Binder design against orotate phosphoribosyltransferase

A phenylalanine in the C-terminal tail of orotate phosphoribosyltransferase, an enzyme of pyrimidine synthesis, offers its ring to an 83-residue helical minibinder. All structures and outcomes here are computed, with binding effects predicted from modelled interfaces rather than measured.

Target sequence: MPNDSLMRDLYNIGAIKFGTFTLKSGITSPIYIDLRLIISVPSLLSCIADAIWNRINSLPKDLLCGVPYTALPMATAISLKHQIPMVMRRKEKKEYGTKQAIEGLYKAGQRCLIIEDLVTSGASVFETIRPLQAEGIEVCDIAVLLDRQQGAKEKLEKEGYRLHSVLTITDLLTSLESQGVVTGEIVQNVQQFIKQNHFSIT

Starting binder: MKRPKTPEARRLFADLKLLAPLLLDSELFEDYNEYRDAEFIVVAMSGAFDRGERAPAELRRNLVETAARVARRAERKARRRAR

Computed backbone of the complex, before any changes:
Amino acid sequence: MPNDSLMRDLYNIGAIKFGTFTLKSGITSPIYIDLRLIISVPSLLSCIADAIWNRINSLPKDLLCGVPYTALPMATAISLKHQIPMVMRRKEKKEYGTKQAIEGLYKAGQRCLIIEDLVTSGASVFETIRPLQAEGIEVCDIAVLLDRQQGAKEKLEKEGYRLHSVLTITDLLTSLESQGVVTGEIVQNVQQFIKQNHFSIT
Amino acid sequence: MKRPKTPEARRLFADLKLLAPLLLDSELFEDYNEYRDAEFIVVAMSGAFDRGERAPAELRRNLVETAARVARRAERKARRRAR
């Protein structure tokens, strides 16, 4: 199946862990995901760029924009491989100079495809959409490596955007179970956790 | 999403709606993990609310403490711009 080896690789580098994790907030989670680790494995980063490209190659796009900062390596890899210009959202507004929220070369009316590594609520994607639209850049499509299925897709689609995921948390759990990495009990625990922790507040 | 039915649920809903925009503003956090934890507090509270459950006291405390931290950071950022 496509992406089975990608999901195994993410597990093997420790980007995905199962167990009992106490977050800084005190919340206990049966799964821990840190996709920042992919930058240390260039062959995996390249594979991820290809997997994202397979999802987006037919979509209209004049520009790419990676959600700062963790999606910038993936967006850059795609930009270089396929010669699609990038722009970047500045995380902090500039109070001097041009005062532009978007870095790079662009024109109003261009279409930008947003790249993100991981979505939970979708909030960081909206933070990137708004400054792009303020500059007259059209946004319709967002591509993500991993959708946690905790509300982001529903929120984005309600607002008229399309979310294209390489992986969902369901795909990940199903693949790793079939590969013998995790038990059905672990899968059920994670699925329960995700259902219980779902963002729907507008 | 379910409409709140008890006084406690109505207070939680109001708190969440008021504070969620602050916790979901990644520009108010310097640490990626701190932001992800704040995002998760909002997601967990939203989920509890959708199920009609009382949010655990710890989770409500985490919301308030995180919101206070974010507010102090926003104040410091405003002072730096004024210099």
């Amino acid at each position: 199946m496509p992406n089975d080896s990608l999901m195994r690789d993410l597990y093997n580098i420790g980007a995905i862990k199962f167990g009992t994790f106490t977050l800084k907030s005190g919340i206990t989670s049966p799964i821990y995901i840190d996709l920042r680790l992919i930058i240390s494995v260039p062959s995996l980063l390249s594979c991820i760029a290809d997997a994202i490209w397979n999802r987006i190659n037919s979509l209209p796009k004049d520009l790419l924009c990676g959600v700062p900062y963790t999606a910038l390596p993936m967006a850059t890899a795609i930009s270089l491989k396929h010669q699609i210009p990038m722009v970047m959202r500045r995380k902090e507004k500039k109070e001097y100079g041009t005062k532009q929220a978007i870095e790079g070369l662009y024109k109003a009316g261009q279409r930008c495809l947003i790249i993100e590594d991981l979505v939970t609520s979708g909030a960081s994607v909206f933070e990137t959409i708004r400054p792009l639209q303020a500059e007259g850049i059209e946004v319709c499509d967002i591509a993500v490596l991993l959708d946690r299925q905790q509300g982001a897709k529903e929120k984005l689609e309600k607002e008229g955007y399309r979310l294209h995921s390489v992986l969902t948390i369901t795909d990940l759990l199903t693949s790793l179970e079939s590969q013998g990495v995790v038990t059905g009990e672990i899968v059920q625990n994670v699925q329960q956790f995700i259902k219980q922790n779902h963002f729907s507040i507008t | 999403m379910k409409r709140p039915k008890t006084p406690e649920a109505r207070r939680l809903f109001a708190d969440l709606k008021l504070l969620a925009p602050l916790l979901l503003d990644s520009e108010l956090f310097e640490d990626y993990n701190e932001y992800r934890d704040a995002e998760f507090i909002v997601v967990a509270m939203s989920g509890a609310f959708d199920r009609g459950e009382r949010a655990p006291a710890e989770l409500r405390r985490n919301l308030v403490e995180t919101a206070a931290r974010v507010a102090r950071r926003a104040e410091r950022k405003a002072r730096r711009r004024a210099r």

That phenylalanine is target F199, which initially meets binder L24, V42 and S46. The binder's second helix supplies most of the interface, reaching the tail, the T120–G122 loop and the L23–I27 segment of the target. Every edit is to the binder, and each variant is compared with the reference, the best design so far.

Variant 1. D31L+L59V ranks far worse, and the starting design remains the reference. Binder D31, in a loop, has no stable contact, while L59 in the third helix rests against target I27. A shorter valine might lose that hydrophobic contact, but the variant has no reliable pose in which to check.

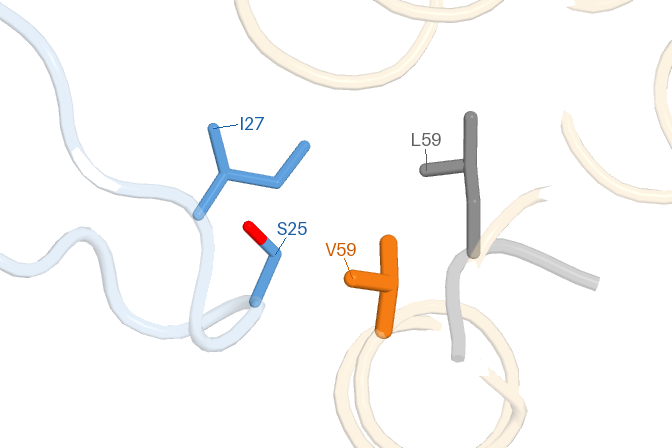
L59V beside target S25 and I27, with the old side chain gray, the new one orange and target residues blue. These views use one predicted model apiece and draw its polar contacts as dashes; the discussion ignores those that don't recur across predictions.

Variant 2. N33E+F40L ranks better and becomes the reference. In the second helix, N33 only grazes the target, whereas E33 forms salt bridges with target K24 and R36 and a hydrogen bond to target Y32. L40 gives up the phenylalanine's packing against target L23, I27, F193 and N197 for light contact. Binder Y32 and R36 also gain polar contacts with target D117. Placing an acid among basic residues plausibly helps, though neither edit is tested alone.

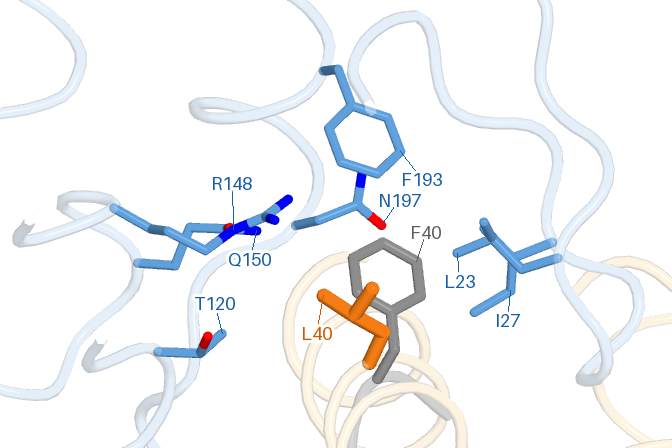
F40L among target L23, I27, F193, N197 and nearby residues.

Variant 3. S46V+A48T+R81D is disfavored by the calculation and set aside. Binder S46, in the second helix, hydrogen-bonds to target S200 and the backbone of H198. Valine keeps the contact with F199 but has no hydroxyl for those bonds, a possible cost. The other edits remove only faint contacts, with target Q196 and around E95.

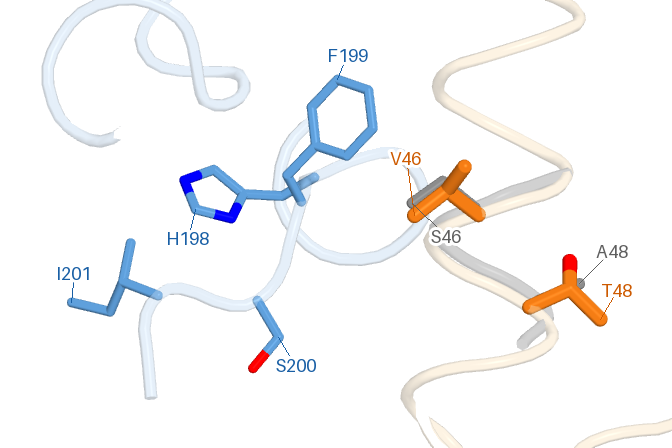
S46V and A48T near target H198, F199, S200 and I201.

Variant 4. E27N+R36Y ranks about level with the reference, which stays. The binder's loop residue 27 trades its salt bridge with target R89 for hydrogen bonds to R89 and the K91 backbone. At binder position 36, salt bridges to target E116 and D117 give way to packing and hydrogen bonding with R148. The new contacts may roughly compensate for the old.

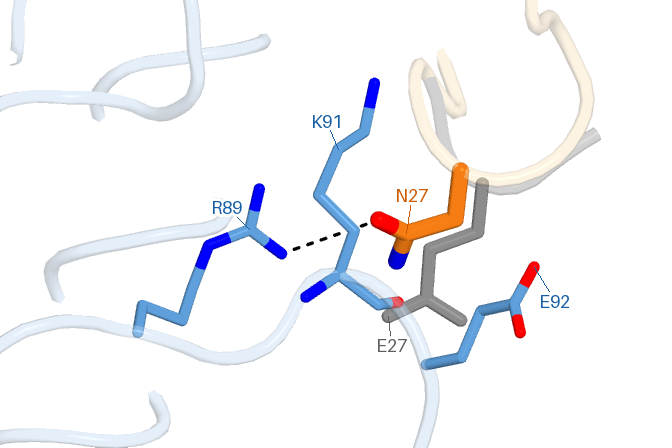
E27N beside target R89, K91 and E92.

Variant 5. With R36N+E39R+L40M, the modelled interface deteriorates sharply, and no dependable pose emerges. These second-helix edits remove the arginine that pairs with target E116 and D117, reverse the charge of the glutamate that hydrogen-bonds to target S121, and replace a lightly engaged leucine. Arginine seems a poor match for backbone amides that can bind a carboxylate, but any of the edits could contribute.

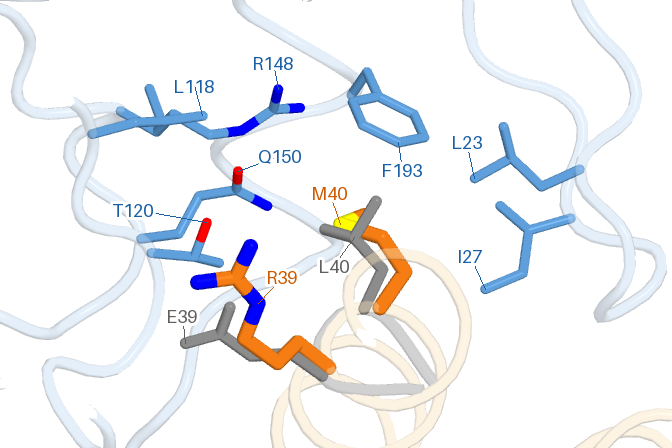
L40M and E39R near target L23, I27, T120 and Q150.

Variant 6. E39D+R80M ranks worse and cannot be placed reliably on the target. Binder R80, in the third helix, only brushes target E95, which makes position 39 the likelier cause. Aspartate keeps the charge but is one methylene shorter, perhaps too short to reach target S121.

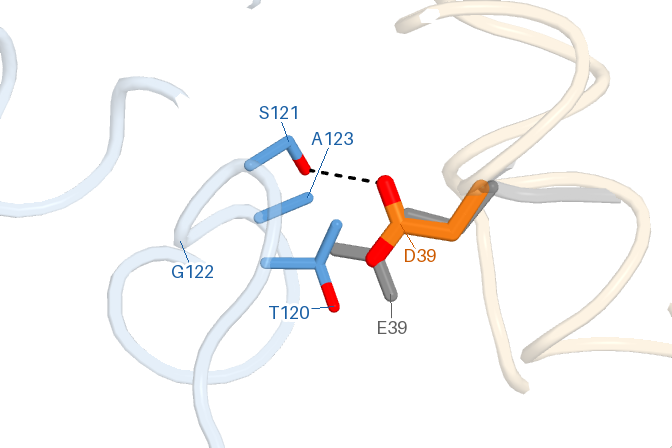
E39D at target T120, S121, G122 and A123.

Variant 7. K77E+R81M leaves the ranking essentially unchanged and is not carried forward. Near the end of the binder's third helix, E77 picks up slight contact with target K93 and Y96, and M81 lies against Y96, which the arginine only skims. This edge of the interface appears tolerant.

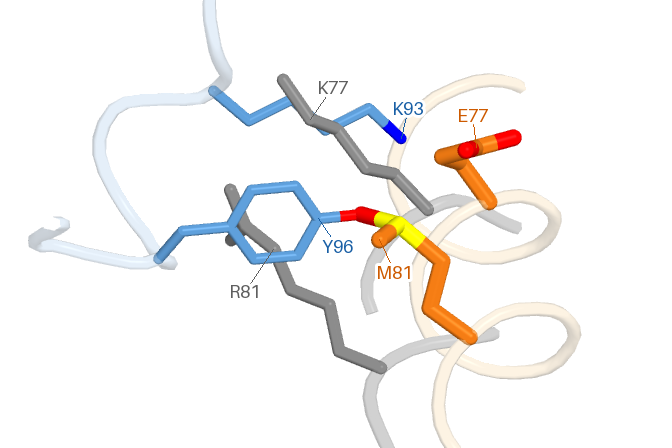
R81M and K77E near target K93 and Y96, with the old binder laid onto the new pose.

Variant 8. The calculation has no real preference for S46M+K77D, so the reference stands. Methionine loses the serine's hydrogen bonds to the target's tail but stays against F199, and position 77 has no stable contact before or after. Binder D50 gains a hydrogen bond to the target S200 backbone, which may compensate. The serine's bonds are therefore not indispensable in the model.

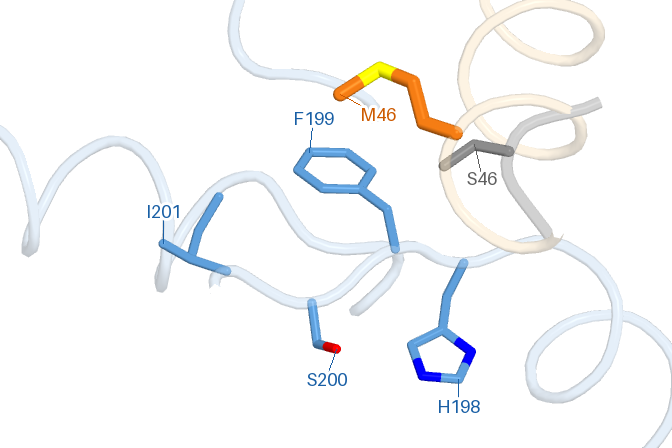
S46M beside target H198, F199, S200 and I201.

Variant 9. E27K+S46T+F49T ranks worse and is dropped. Binder K27 loses the salt bridge to target R89 and lies against K91 and E92, bringing positive charge to a partly basic patch. T46 contacts F199 but, despite its hydroxyl, does not reproduce the serine's hydrogen bonds. Position 49 stays out of contact. With valine also disfavored and methionine tolerated, β-branching at 46 may be the difficulty.

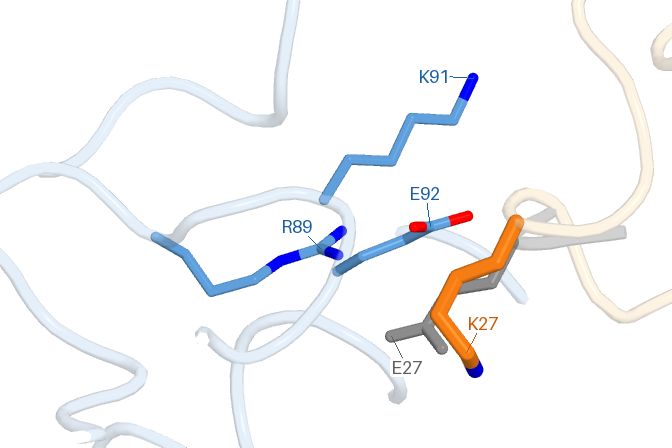
E27K beside target R89, K91 and E92.

Variant 10. F13Y+P21E is strongly favored by the calculation and becomes the reference. Both edits lie in the first helix, and their own contacts do not explain the gain: residue 13 still just grazes target I201, and residue 21 has no stable partner. Elsewhere, binder A20 now meets F199, L40 settles against target L23, and Y35 hydrogen-bonds to the target S124 backbone, while several polar contacts, including the E27–R89 salt bridge, disappear. Removing a helical proline may let the binder seat differently.

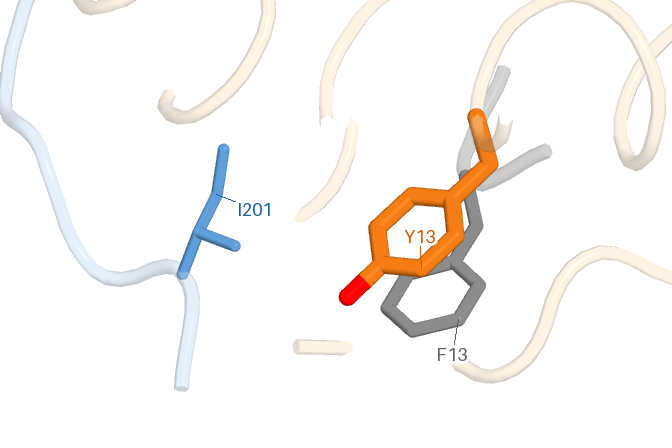
F13Y beside target I201.

Variant 11. L24K+E39K+L40A ranks far worse, with no trustworthy pose. It puts a charge where binder L24 lies against target A123, swaps the carboxylate at target S121 for an amine, and trims the side chain resting on target L23. Each is a plausible loss, and their effects cannot be separated.

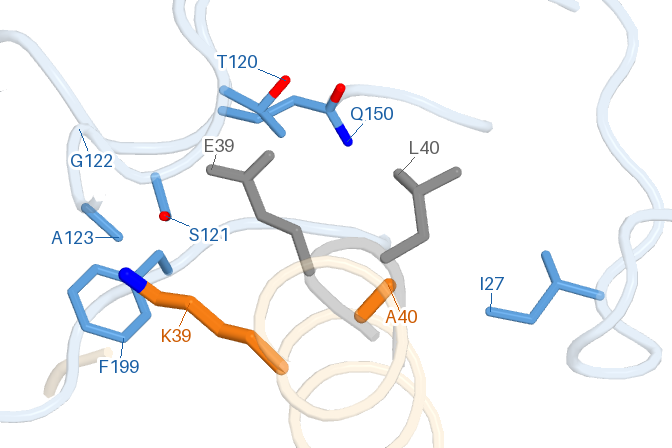
E39K and L40A near target I27, T120, S121 and Q150, with the variant laid onto the earlier design's pose.

Variant 12. The modelled interface improves with Y35R+R54P+L63F, which becomes the reference. In the second helix, R35 replaces the tyrosine's hydrogen bond to the target S124 backbone with packing on S124 and a salt bridge to E127. Binder L24 also gains contact with target F126, and binder Y32 with target Y69. Positions 54 and 63 have no stable contact before or after, so the new charge pair is the most direct explanation, although it is not isolated.

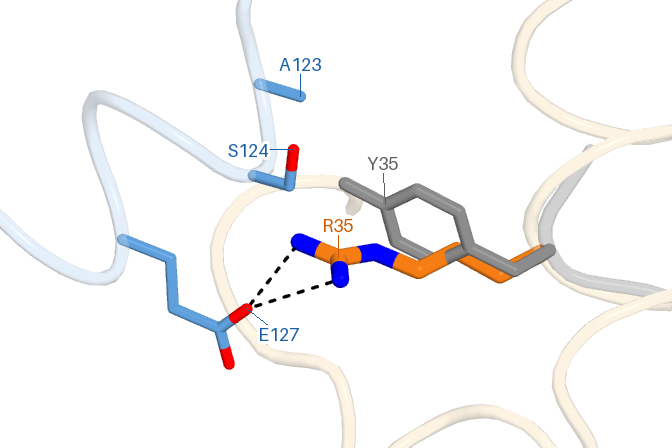
Y35R beside target A123, S124 and E127.

Variant 13. L23K+E39L is heavily disfavored and yields no reliable pose. Binder L23, in the first helix, only skims target A123. Leucine at 39 cannot accept the glutamate's hydrogen bonds from target S121, and would probably leave polar groups of that loop unpaired.

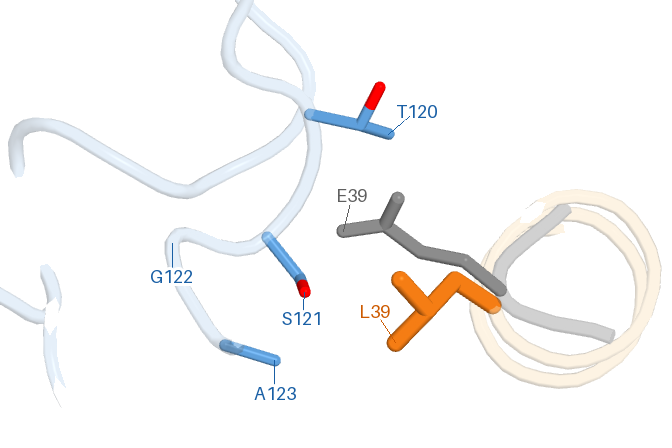
E39L at target T120, S121, G122 and A123.

Variant 14. E33D+E39Q+R51S ranks worse, leaving the reference in place. Binder D33 keeps the salt bridge to target R36, and Q39 keeps the hydrogen bonds to S121 but loses contact with T120. Serine at 51 gives up the arginine's packing and hydrogen bonding with target Q196. Either that loss or the missing charge at 39 could account for the result.

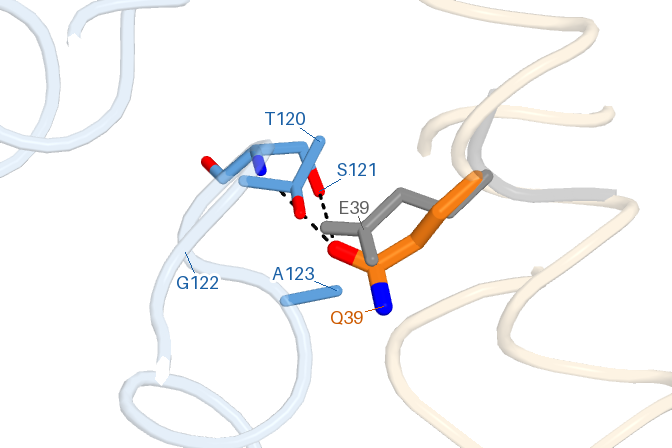
E39Q beside target T120, S121, G122 and A123.

Variant 15. L24I+E39Q also ranks worse. Binder I24 retains the leucine's contacts with target A123, F126 and R130 and adds E127, while Q39 preserves the glutamate's contacts with T120 and S121. Packing is lost elsewhere, at target Y69, Q150 and Q196. With the local contacts intact, the result suggests that the loop prefers a charged acceptor, though the isoleucine may share responsibility.

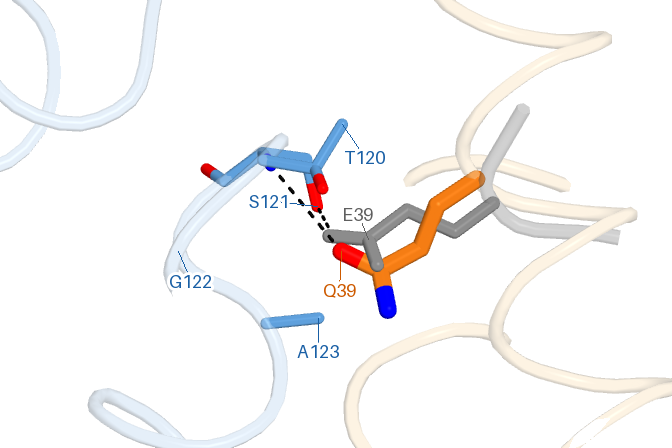
E39Q next to the target loop from T120 to A123.

Variant 16. Under L23W+A44N the modelled interface deteriorates greatly, and the binder has no dependable placement. The original residues make only slight contact, binder L23 with target A123 and A44 with target I27 and N197. Larger side chains might crowd the interface or disturb the binder's fold, but the contacts do not settle this.

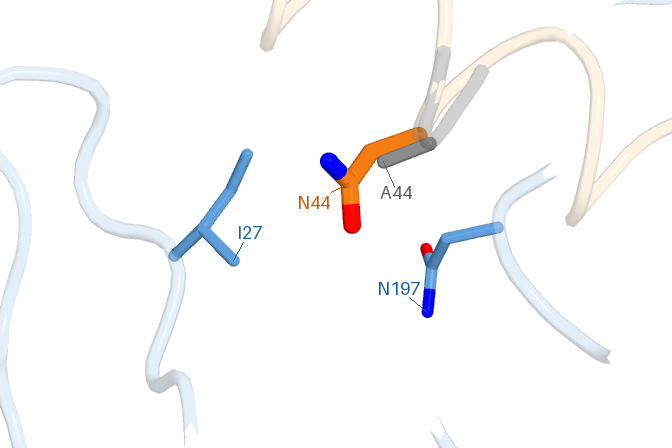
A44N near target I27 and N197.

Variant 17. E21K+R35E+R51N ranks far worse, again without a reliable pose. In the current reference, binder E21 pairs with target R130 and R35 with target E127, so both reversals would put like charges together. N51 also shortens the side chain that reaches target Q196. Repulsion along the target helix is a reasonable inference.

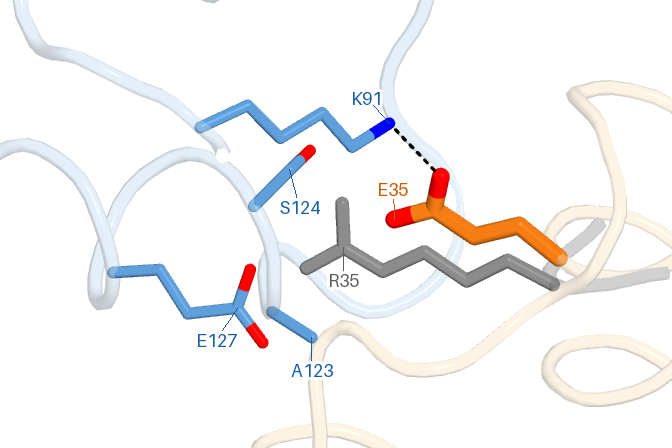
R35E near target K91, A123, S124 and E127.

Variant 18. L23A+R36S is strongly disfavored by the calculation. Binder R36 by now lies against target Y32 and hydrogen-bonds to it, and serine makes no stable contact. A23 grazes target A123 just as leucine does, but the neighboring contact between binder L24 and target F126 is lost, as is that between binder Y32 and target Y69. Leucine 23 may support the binder's shape more than it touches the target.

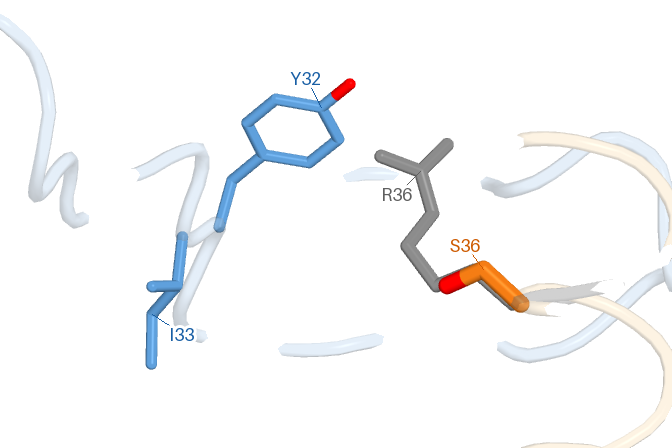
R36S beside target Y32 and I33.

The best design is variant 12, carrying F13Y+P21E+N33E+Y35R+F40L+R54P+L63F. It ranks far better than the start, and its interface is predicted with confidence.

Final binder: MKRPKTPEARRLYADLKLLAELLLDSELFEDYEERRDAELIVVAMSGAFDRGEPAPAELRRNFVETAARVARRAERKARRRAR

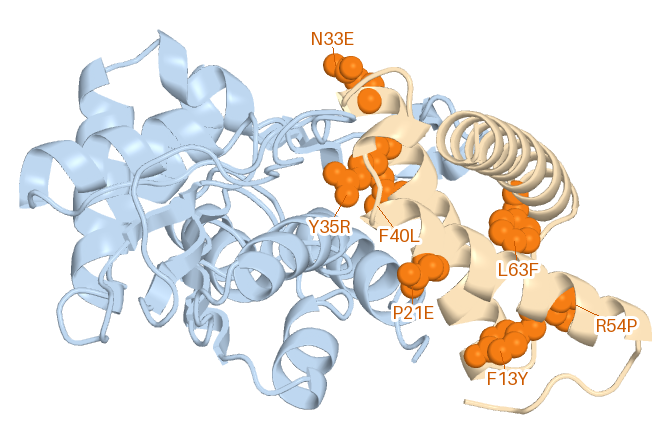
The final complex, with the target pale blue, the binder pale orange and side chains that differ from the start as orange spheres.

For this target, the predictions favor glutamate at binder position 39, hydrogen-bonded to the side chain and backbone of target S121. Shorter, neutral, hydrophobic and basic replacements all rank worse, though always alongside other edits. They also favor complementary charges, with binder R35 facing target E127, E21 facing R130, and E33 facing target R36. Reversing the first two is best avoided.

The favored design places nonpolar side chains around these polar contacts: binder A20, V42 and V43 on target F199, L24 on A123 and F126, L40 on target L23, and L59 on I27. Along the target's tail, it keeps binder S46 and D50 at S200 and a long arginine at 51 for Q196. Methionine is tolerated at 46, while variants with β-branched residues there rank worse.

The predictions also favor keeping binder L23 despite its slight contact, and a large side chain at 36, either arginine or, in an earlier reference, tyrosine. Binder positions 77 and 81 appear more forgiving, but edits there bring no predicted gain in binding.